Redesigning a nanobody against a DUF4258 domain-containing protein

The target is a DUF4258 domain-containing protein from an unclassified member of the Armatimonadota, and the binder is a nanobody of 122 residues. All structures here were modelled, and whether a substitution helped, harmed or preserved binding was also judged by computation, not measured at the bench. Both chains are numbered sequentially from their first residue.

Target sequence: MAQAPGGFPLIQELVRQRKYYWSNHVGQQVDAGEFDETDLEACIRSGSVKKTERDRLGNSVGNKVYVIVGRDAKGRRFYTAGKILRSNGHQYFFITAHQAR

Starting nanobody sequence: QVQLVETGGGLVQAGGSLRLSCAASGNISLILSMGWYRQAPGKQRELVAAIYIGGYTYYADSVQGRFTISRDNAKNAVYLQMNSLTPEDTAVYFCNAQLPRGSGGGNGANYWGQGTQVTVSS

In the modelled starting complex, the nanobody used all three of its CDR loops and some of its framework. In CDR1, L32 lay against the target's L85 and F93, a greasy patch on its strands. In CDR2, I53 covered K83 and F93, while Y52 rested on S23 and I95. Y56 hydrogen-bonded to the target's E53 and also lay over V65, A81, I95 and T96. Y58 and the framework residue L47 both met the target's H25.

CDR3 ran beside the target's stretch from Y21 to N24. There P100 rested on Y21, the backbone of R101 hydrogen-bonded to Y21, and the side chain of Q98 hydrogen-bonded to the backbone of W22 and N24. The backbone of G106 paired with that of W22, and N107 hydrogen-bonded to W22. At the edge of the interface, the framework residue N73 hydrogen-bonded to the backbone of L57. This design was the first running best.

1. The first candidate carried P100V, in CDR3. P100 had rested against the target's Y21, a nonpolar ring against an aromatic one. Computed binding went down sharply, and the starting design remained the running best. The model gave no trustworthy placement for V100, so its new contacts cannot be read. Both residues are nonpolar, and the contacts alone do not explain so large a loss.

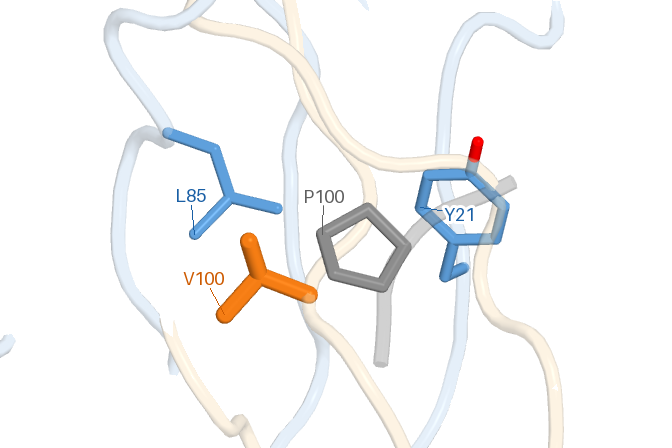
P100V, with the old side chain in gray, the new one in orange and the target's Y21 and L85 in blue, the variant laid onto the earlier design's pose. Here and below, any dashes link polar atoms that lie close in one sampled model; the text goes by what most predictions agree on, which may be fewer bonds.

2. The next candidate paired two CDR2 substitutions, Y52W and G55F. Y52 had lain against the target's S23 and I95, while G55 only grazed D55 and L57. The pair was predicted to bind far worse, so neither was kept. Neither new side chain could be placed reliably. Both substitutions add aromatic bulk, which may not have fitted, but the two were made together and the blame cannot be divided.

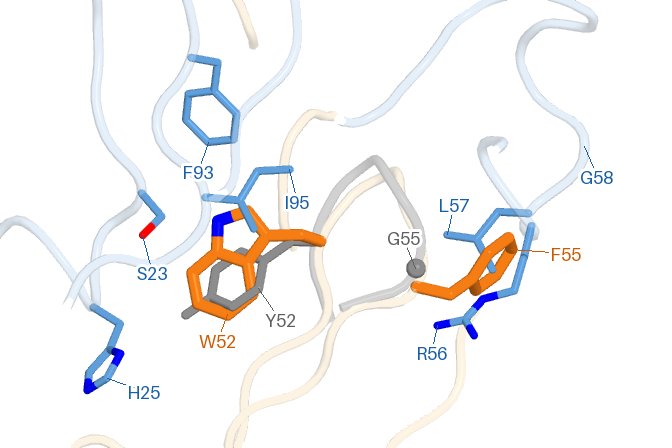
Y52W and G55F near the target's S23, H25, R56, L57, G58, F93 and I95, the variant laid onto the earlier design's pose.

3. This candidate made one CDR3 substitution, G105P. G105 had done little more than brush the target's Y20. The candidate ranked higher, and P105 entered the running best. The new proline lay against R18, Y20 and W22, probably because its nonpolar ring offered a surface that glycine lacks. Elsewhere, the binder's Y37 gained a hydrogen bond to N24, I53 reached I95, and R101 now lay against Y21. P100 lost its contact with Y21, so that contact was evidently not essential to the gain.

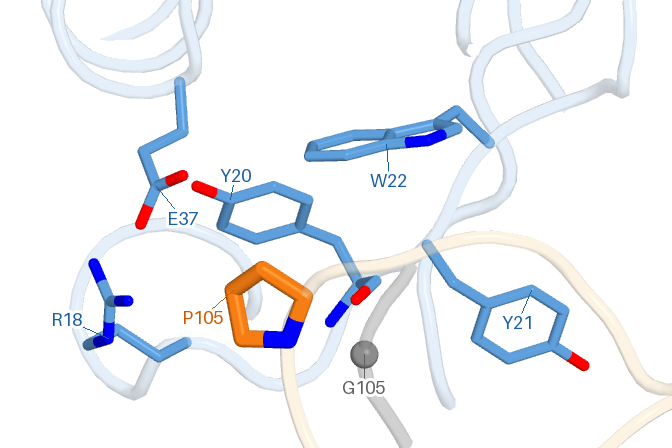
G105P near the target's R18, Y20, Y21, W22 and E37.

4. The fourth candidate returned to CDR1 with L32W. In the running best, L32 sat against the target's Y21, L85 and F93, a wholly hydrophobic and aromatic setting. The substitution was expected to reduce affinity severely, and leucine stayed. No dependable position emerged for W32. Tryptophan is also hydrophobic but much larger, so a likely reason is that the site had no room for it.

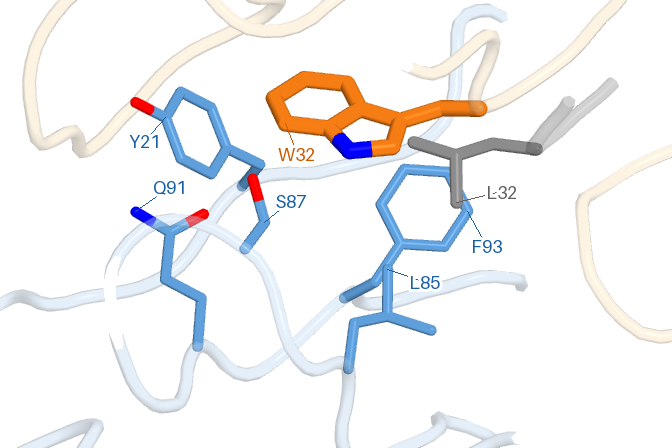
L32W near the target's Y21, L85, S87, Q91 and F93.

5. Two neighbors in CDR3 changed together here, P105F and G106V. P105 had covered R18, Y20 and W22, and G106 had made two backbone hydrogen bonds to W22, one of them to the target's own backbone. The modelled interface deteriorated, plainly though not drastically, and both substitutions were dropped. F105 did no more than skim Y20 and Y21. V106 lay against W22 but kept only the backbone-to-backbone bond. R101 also lost its packing on Y21, and Q98 traded its contacts with N24 for a hydrogen bond to the backbone of W22. The added bulk may have disturbed the loop, though the model cannot say which residue did so.

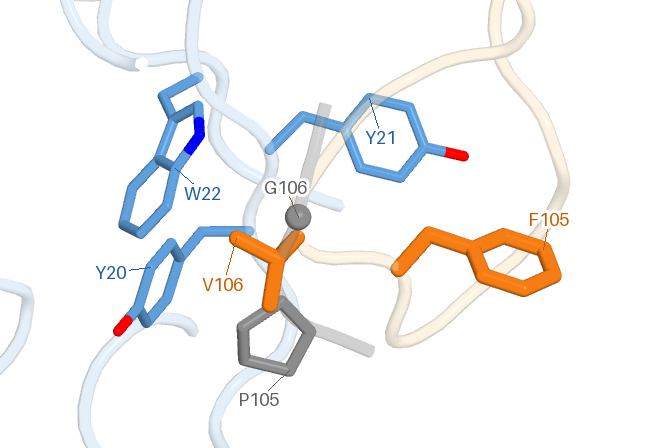
P105F and G106V near the target's Y20, Y21 and W22, the old binder laid onto the new pose.

6. Another double candidate joined Y56F in CDR2 to G106I in CDR3. Y56 hydrogen-bonded to the target's E53 and lay over V65, A81, I95 and T96, while G106 held its two backbone hydrogen bonds to W22. Computed binding fell steeply, and the running best did not change. F56 kept most of the hydrophobic contact but lost the bond to E53, as expected of a side chain without a hydroxyl. I106 lost both bonds to W22 and merely grazed Y20, Y21 and W22. Either loss could have contributed, and this candidate does not separate them.

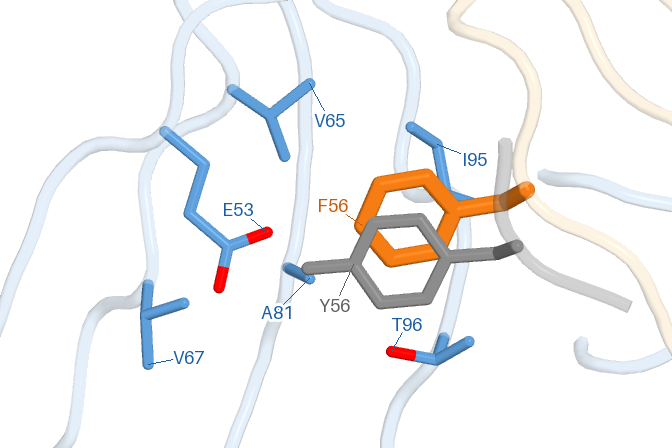
Y56F near the target's E53, V65, V67, A81, I95 and T96.

7. G106F came next, this time alone. The glycine it replaced was joined to W22 through its backbone and had no side chain to accommodate. The candidate ranked far lower, and G106 was retained. F106 had no reliable placement in the model. The simplest inference is size: a large ring probably could not fit where the binder's backbone runs so close to the target.

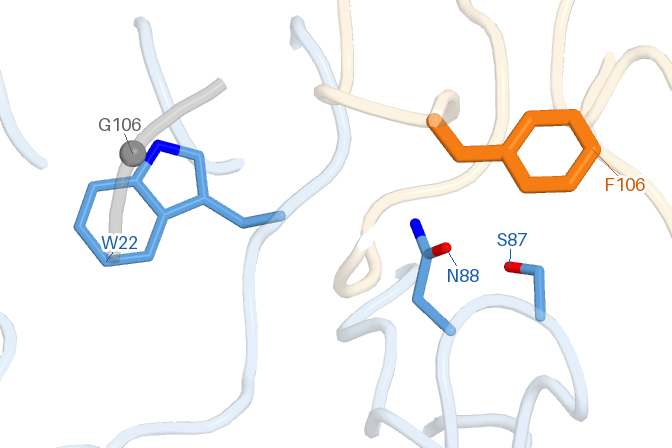
G106F near the target's W22, S87 and N88, the variant laid onto the earlier design's pose.

8. In CDR1, the substitution S33L replaced a small polar residue that only just reached the target's N24. It was predicted to bind much worse, and S33 stayed. The model did not settle on a position for L33. Leucine is larger than serine and cannot hydrogen-bond through its side chain, so it was probably a poor match for a tight spot beside a polar asparagine.

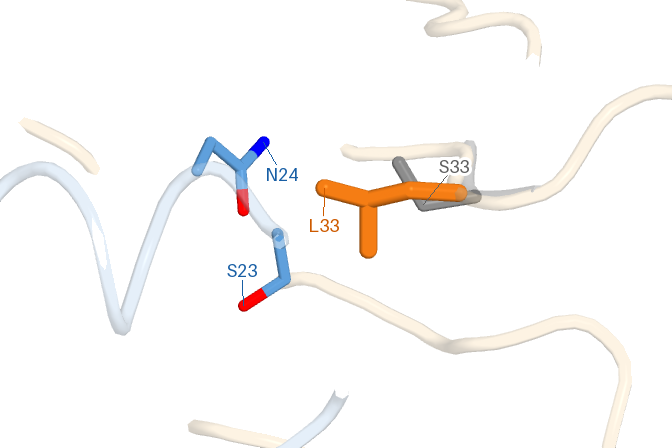
S33L near the target's S23 and N24, the variant laid onto the earlier design's pose.

9. P105H was tested by itself in CDR3. P105 rested on the target's R18, Y20 and W22. Computed binding hardly moved, so the running best kept its proline. H105 still lay against R18 and Y20 and added a hydrogen bond to E37, but it gave up W22. Further off, Q98 gained a bond to the backbone of W22, and G106 paired with the backbone of Y20. Against that, Y37 lost its bond to N24, I53 its contact with I95, and Q98 its packing on N24. These gains and losses may have roughly cancelled.

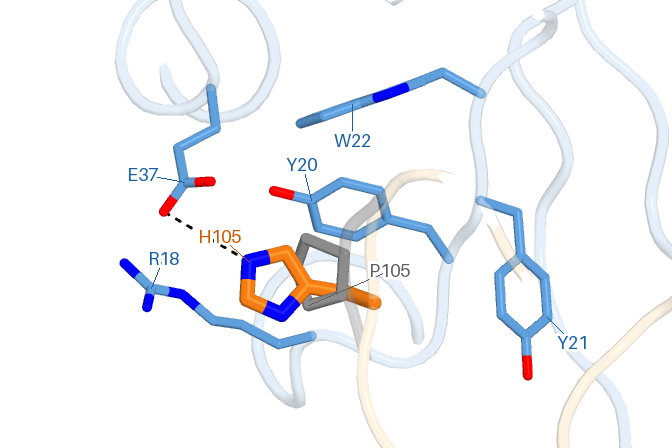
P105H near the target's R18, Y20, Y21, W22 and E37.

10. This candidate combined L32F in CDR1 with Y58F in CDR2. L32 lay against Y21, L85 and F93, and Y58 against the target's H25. The modelled interface deteriorated badly, and neither substitution was carried forward. F32 held on to L85 and F93 but lost Y21, F58 kept H25 and added T96, and I53 let go of F93. Phenylalanine is bulkier than leucine and may have crowded the CDR1 site, but because Y58F came with it, that remains uncertain.

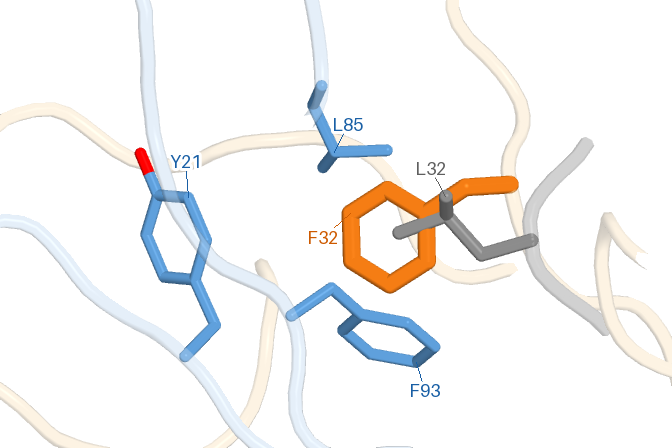
L32F near the target's Y21, L85 and F93.

11. L32N put a polar side chain at the same CDR1 position, where leucine touched Y21, L85 and F93. The substitution was expected to reduce affinity greatly, and L32 was kept. N32 made no lasting contact with the target. I53 also lost I95, and the backbone pairing of G108 with W22 disappeared. The likely reason is polarity: asparagine is a poor partner for a hydrophobic patch.

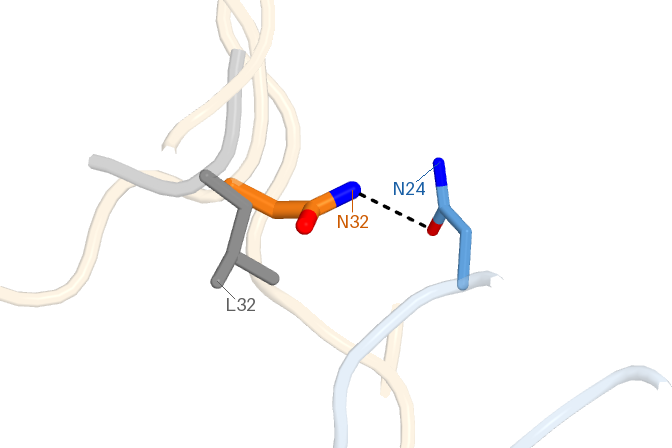
L32N near the target's N24, the old binder laid onto the new pose.

12. The next substitution, S103G, lay in CDR3. S103 had only light contact with the target's Y21 and Q91. This candidate was predicted to bind better, and G103 joined P105 in the running best. The backbone of G103 now hydrogen-bonded to Q91. Glycine is the smallest and most flexible residue, which may have let the loop come close enough to form that bond.

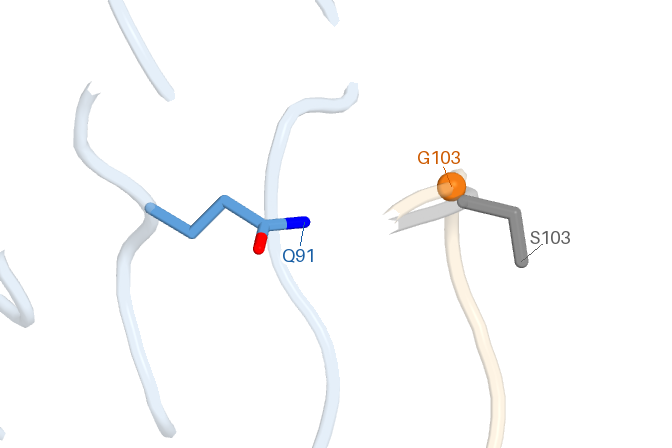
S103G near the target's Q91.

13. I51L in CDR2 and G103R in CDR3 were introduced together. I51 had no lasting contact with the target, while the backbone of G103 was bonded to Q91. Computed binding went down, and both changes were discarded. L51 found L57, and the binder's R71 gained a hydrogen bond to the backbone of L57. However, R103 lost the bond to Q91, I53 lost I95, and R101 lost both its backbone bond to Y21 and its packing there. The long, charged arginine may have pushed the loop away, but I51L cannot be cleared of blame.

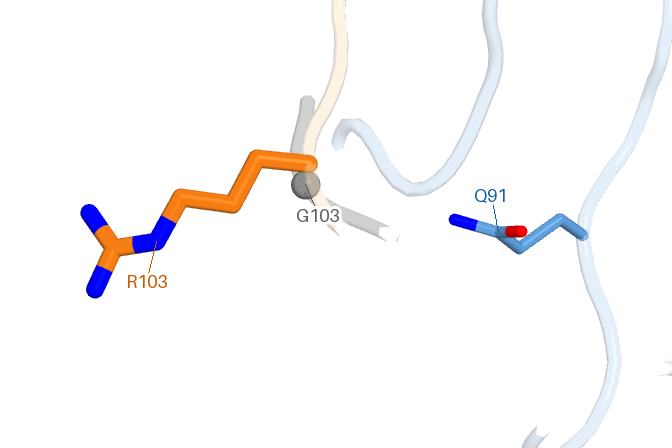
G103R near the target's Q91.

14. Near the end of CDR3, N107Y replaced an asparagine that hydrogen-bonded to the target's W22. The candidate ranked level with the running best, which therefore kept N107. Y107 lay against W22, N24, G27 and D31, and hydrogen-bonded to D31 and to the backbone of G27 and Q28. So many new contacts might suggest a gain, yet none was predicted, and the contacts do not show why.

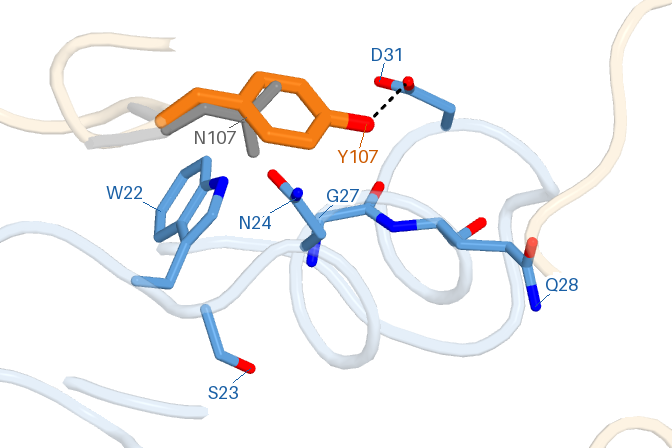
N107Y near the target's W22, S23, N24, G27, Q28 and D31.

15. Y52H in CDR2 was combined with L99I in CDR3. In the running best, Y52 lay against S23, N24 and I95 and hydrogen-bonded to N24 and to the backbone of H25. L99 had no lasting contact with the target. Predicted affinity was essentially unchanged, so neither substitution was adopted. H52 kept only I95, I99 still made no firm contact, and Q98 gained a hydrogen bond to the backbone of W22. That bond may have offset part of what the smaller histidine gave up.

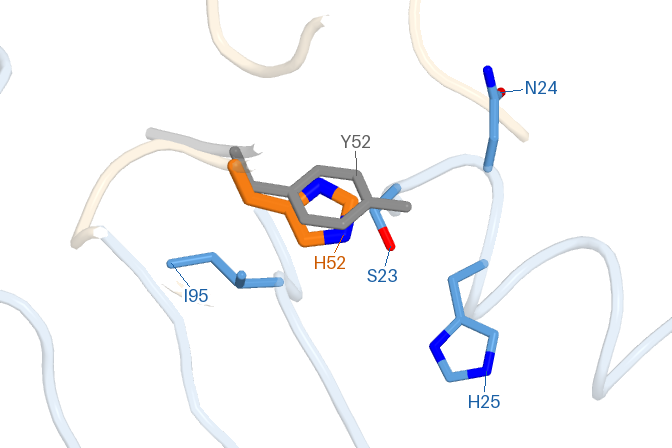
Y52H near the target's S23, N24, H25 and I95.

16. This candidate joined S33G in CDR1 to Q98E in CDR3. S33 just met the target's N24, while Q98 lay against S23 and N24 and hydrogen-bonded to the backbone of N24. The modelled interface improved, and both substitutions entered the running best. E98 kept every contact of Q98 and added a hydrogen bond to the side chain of N24, while G33 touched nothing firmly. Y52 also came to rest on H25, and N107 gained a bond to N24. A charged carboxylate suits a polar asparagine, which may account for part of the gain, but the share due to S33G is unknown.

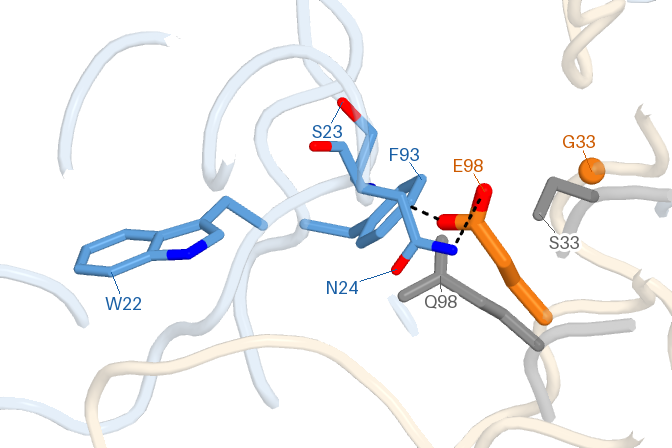
Q98E and S33G near the target's W22, S23, N24 and F93.

The last running best was the best design overall, and it was predicted to bind far better than the starting nanobody. It differed by four substitutions: S33G, Q98E, S103G and G105P.

Final nanobody sequence: QVQLVETGGGLVQAGGSLRLSCAASGNISLILGMGWYRQAPGKQRELVAAIYIGGYTYYADSVQGRFTISRDNAKNAVYLQMNSLTPEDTAVYFCNAELPRGGGPGNGANYWGQGTQVTVSS

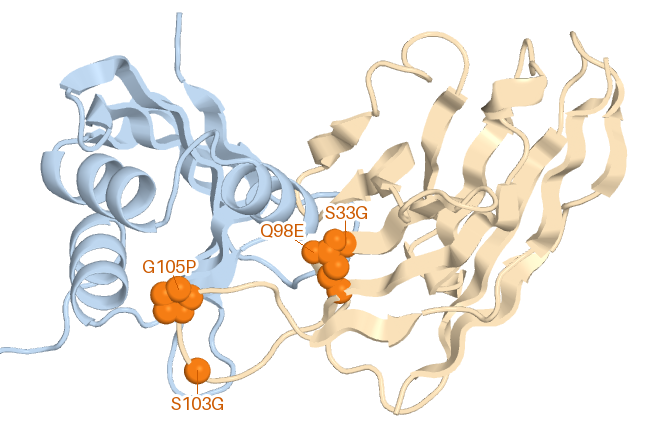
The whole final complex, with the target in pale blue, the binder in pale orange and the side chains that differ from the start as orange spheres.

What this target wants from a binder

The predictions favor a hydrophobic CDR1 and CDR2 set against the target's strands. At position 32, leucine suits the patch formed by Y21, L85 and F93. Tryptophan and asparagine each failed there alone, and phenylalanine failed alongside Y58F, so a medium-sized, nonpolar side chain looks best. I53 extends this contact over K83, F93 and I95, though it was never varied. At position 56, tyrosine offers both an aromatic face and a hydrogen bond to E53. Losing that bond coincided with a large drop, but G106I was present too. Y52 is a useful aromatic contact, although histidine, tested with L99I, did about as well.

Along CDR3, the predictions favor side chains matched to their neighbors. Position 98 wants a polar residue that can hydrogen-bond to N24, and glutamate looks promising, with some doubt because S33G accompanied it. Position 105 benefits from a side chain that can cover R18 and Y20; proline and histidine ranked alike. N107 serves well, and tyrosine there brought more contacts but no predicted advantage, a reminder that contacts cannot simply be added up.

Elsewhere, small is better. G106 should stay glycine: phenylalanine failed there alone, and valine and isoleucine fared poorly in pairs. G103 lets the backbone bond to Q91, and arginine, tested with I51L, lost that bond. Position 33 should avoid leucine and stay small. P100 is best left alone, since even valine, another nonpolar residue, was predicted to cost much of the binding. Overall, the predictions favor nonpolar side chains over the strand patch, polar ones around N24, and little bulk where the CDR3 backbone meets the target.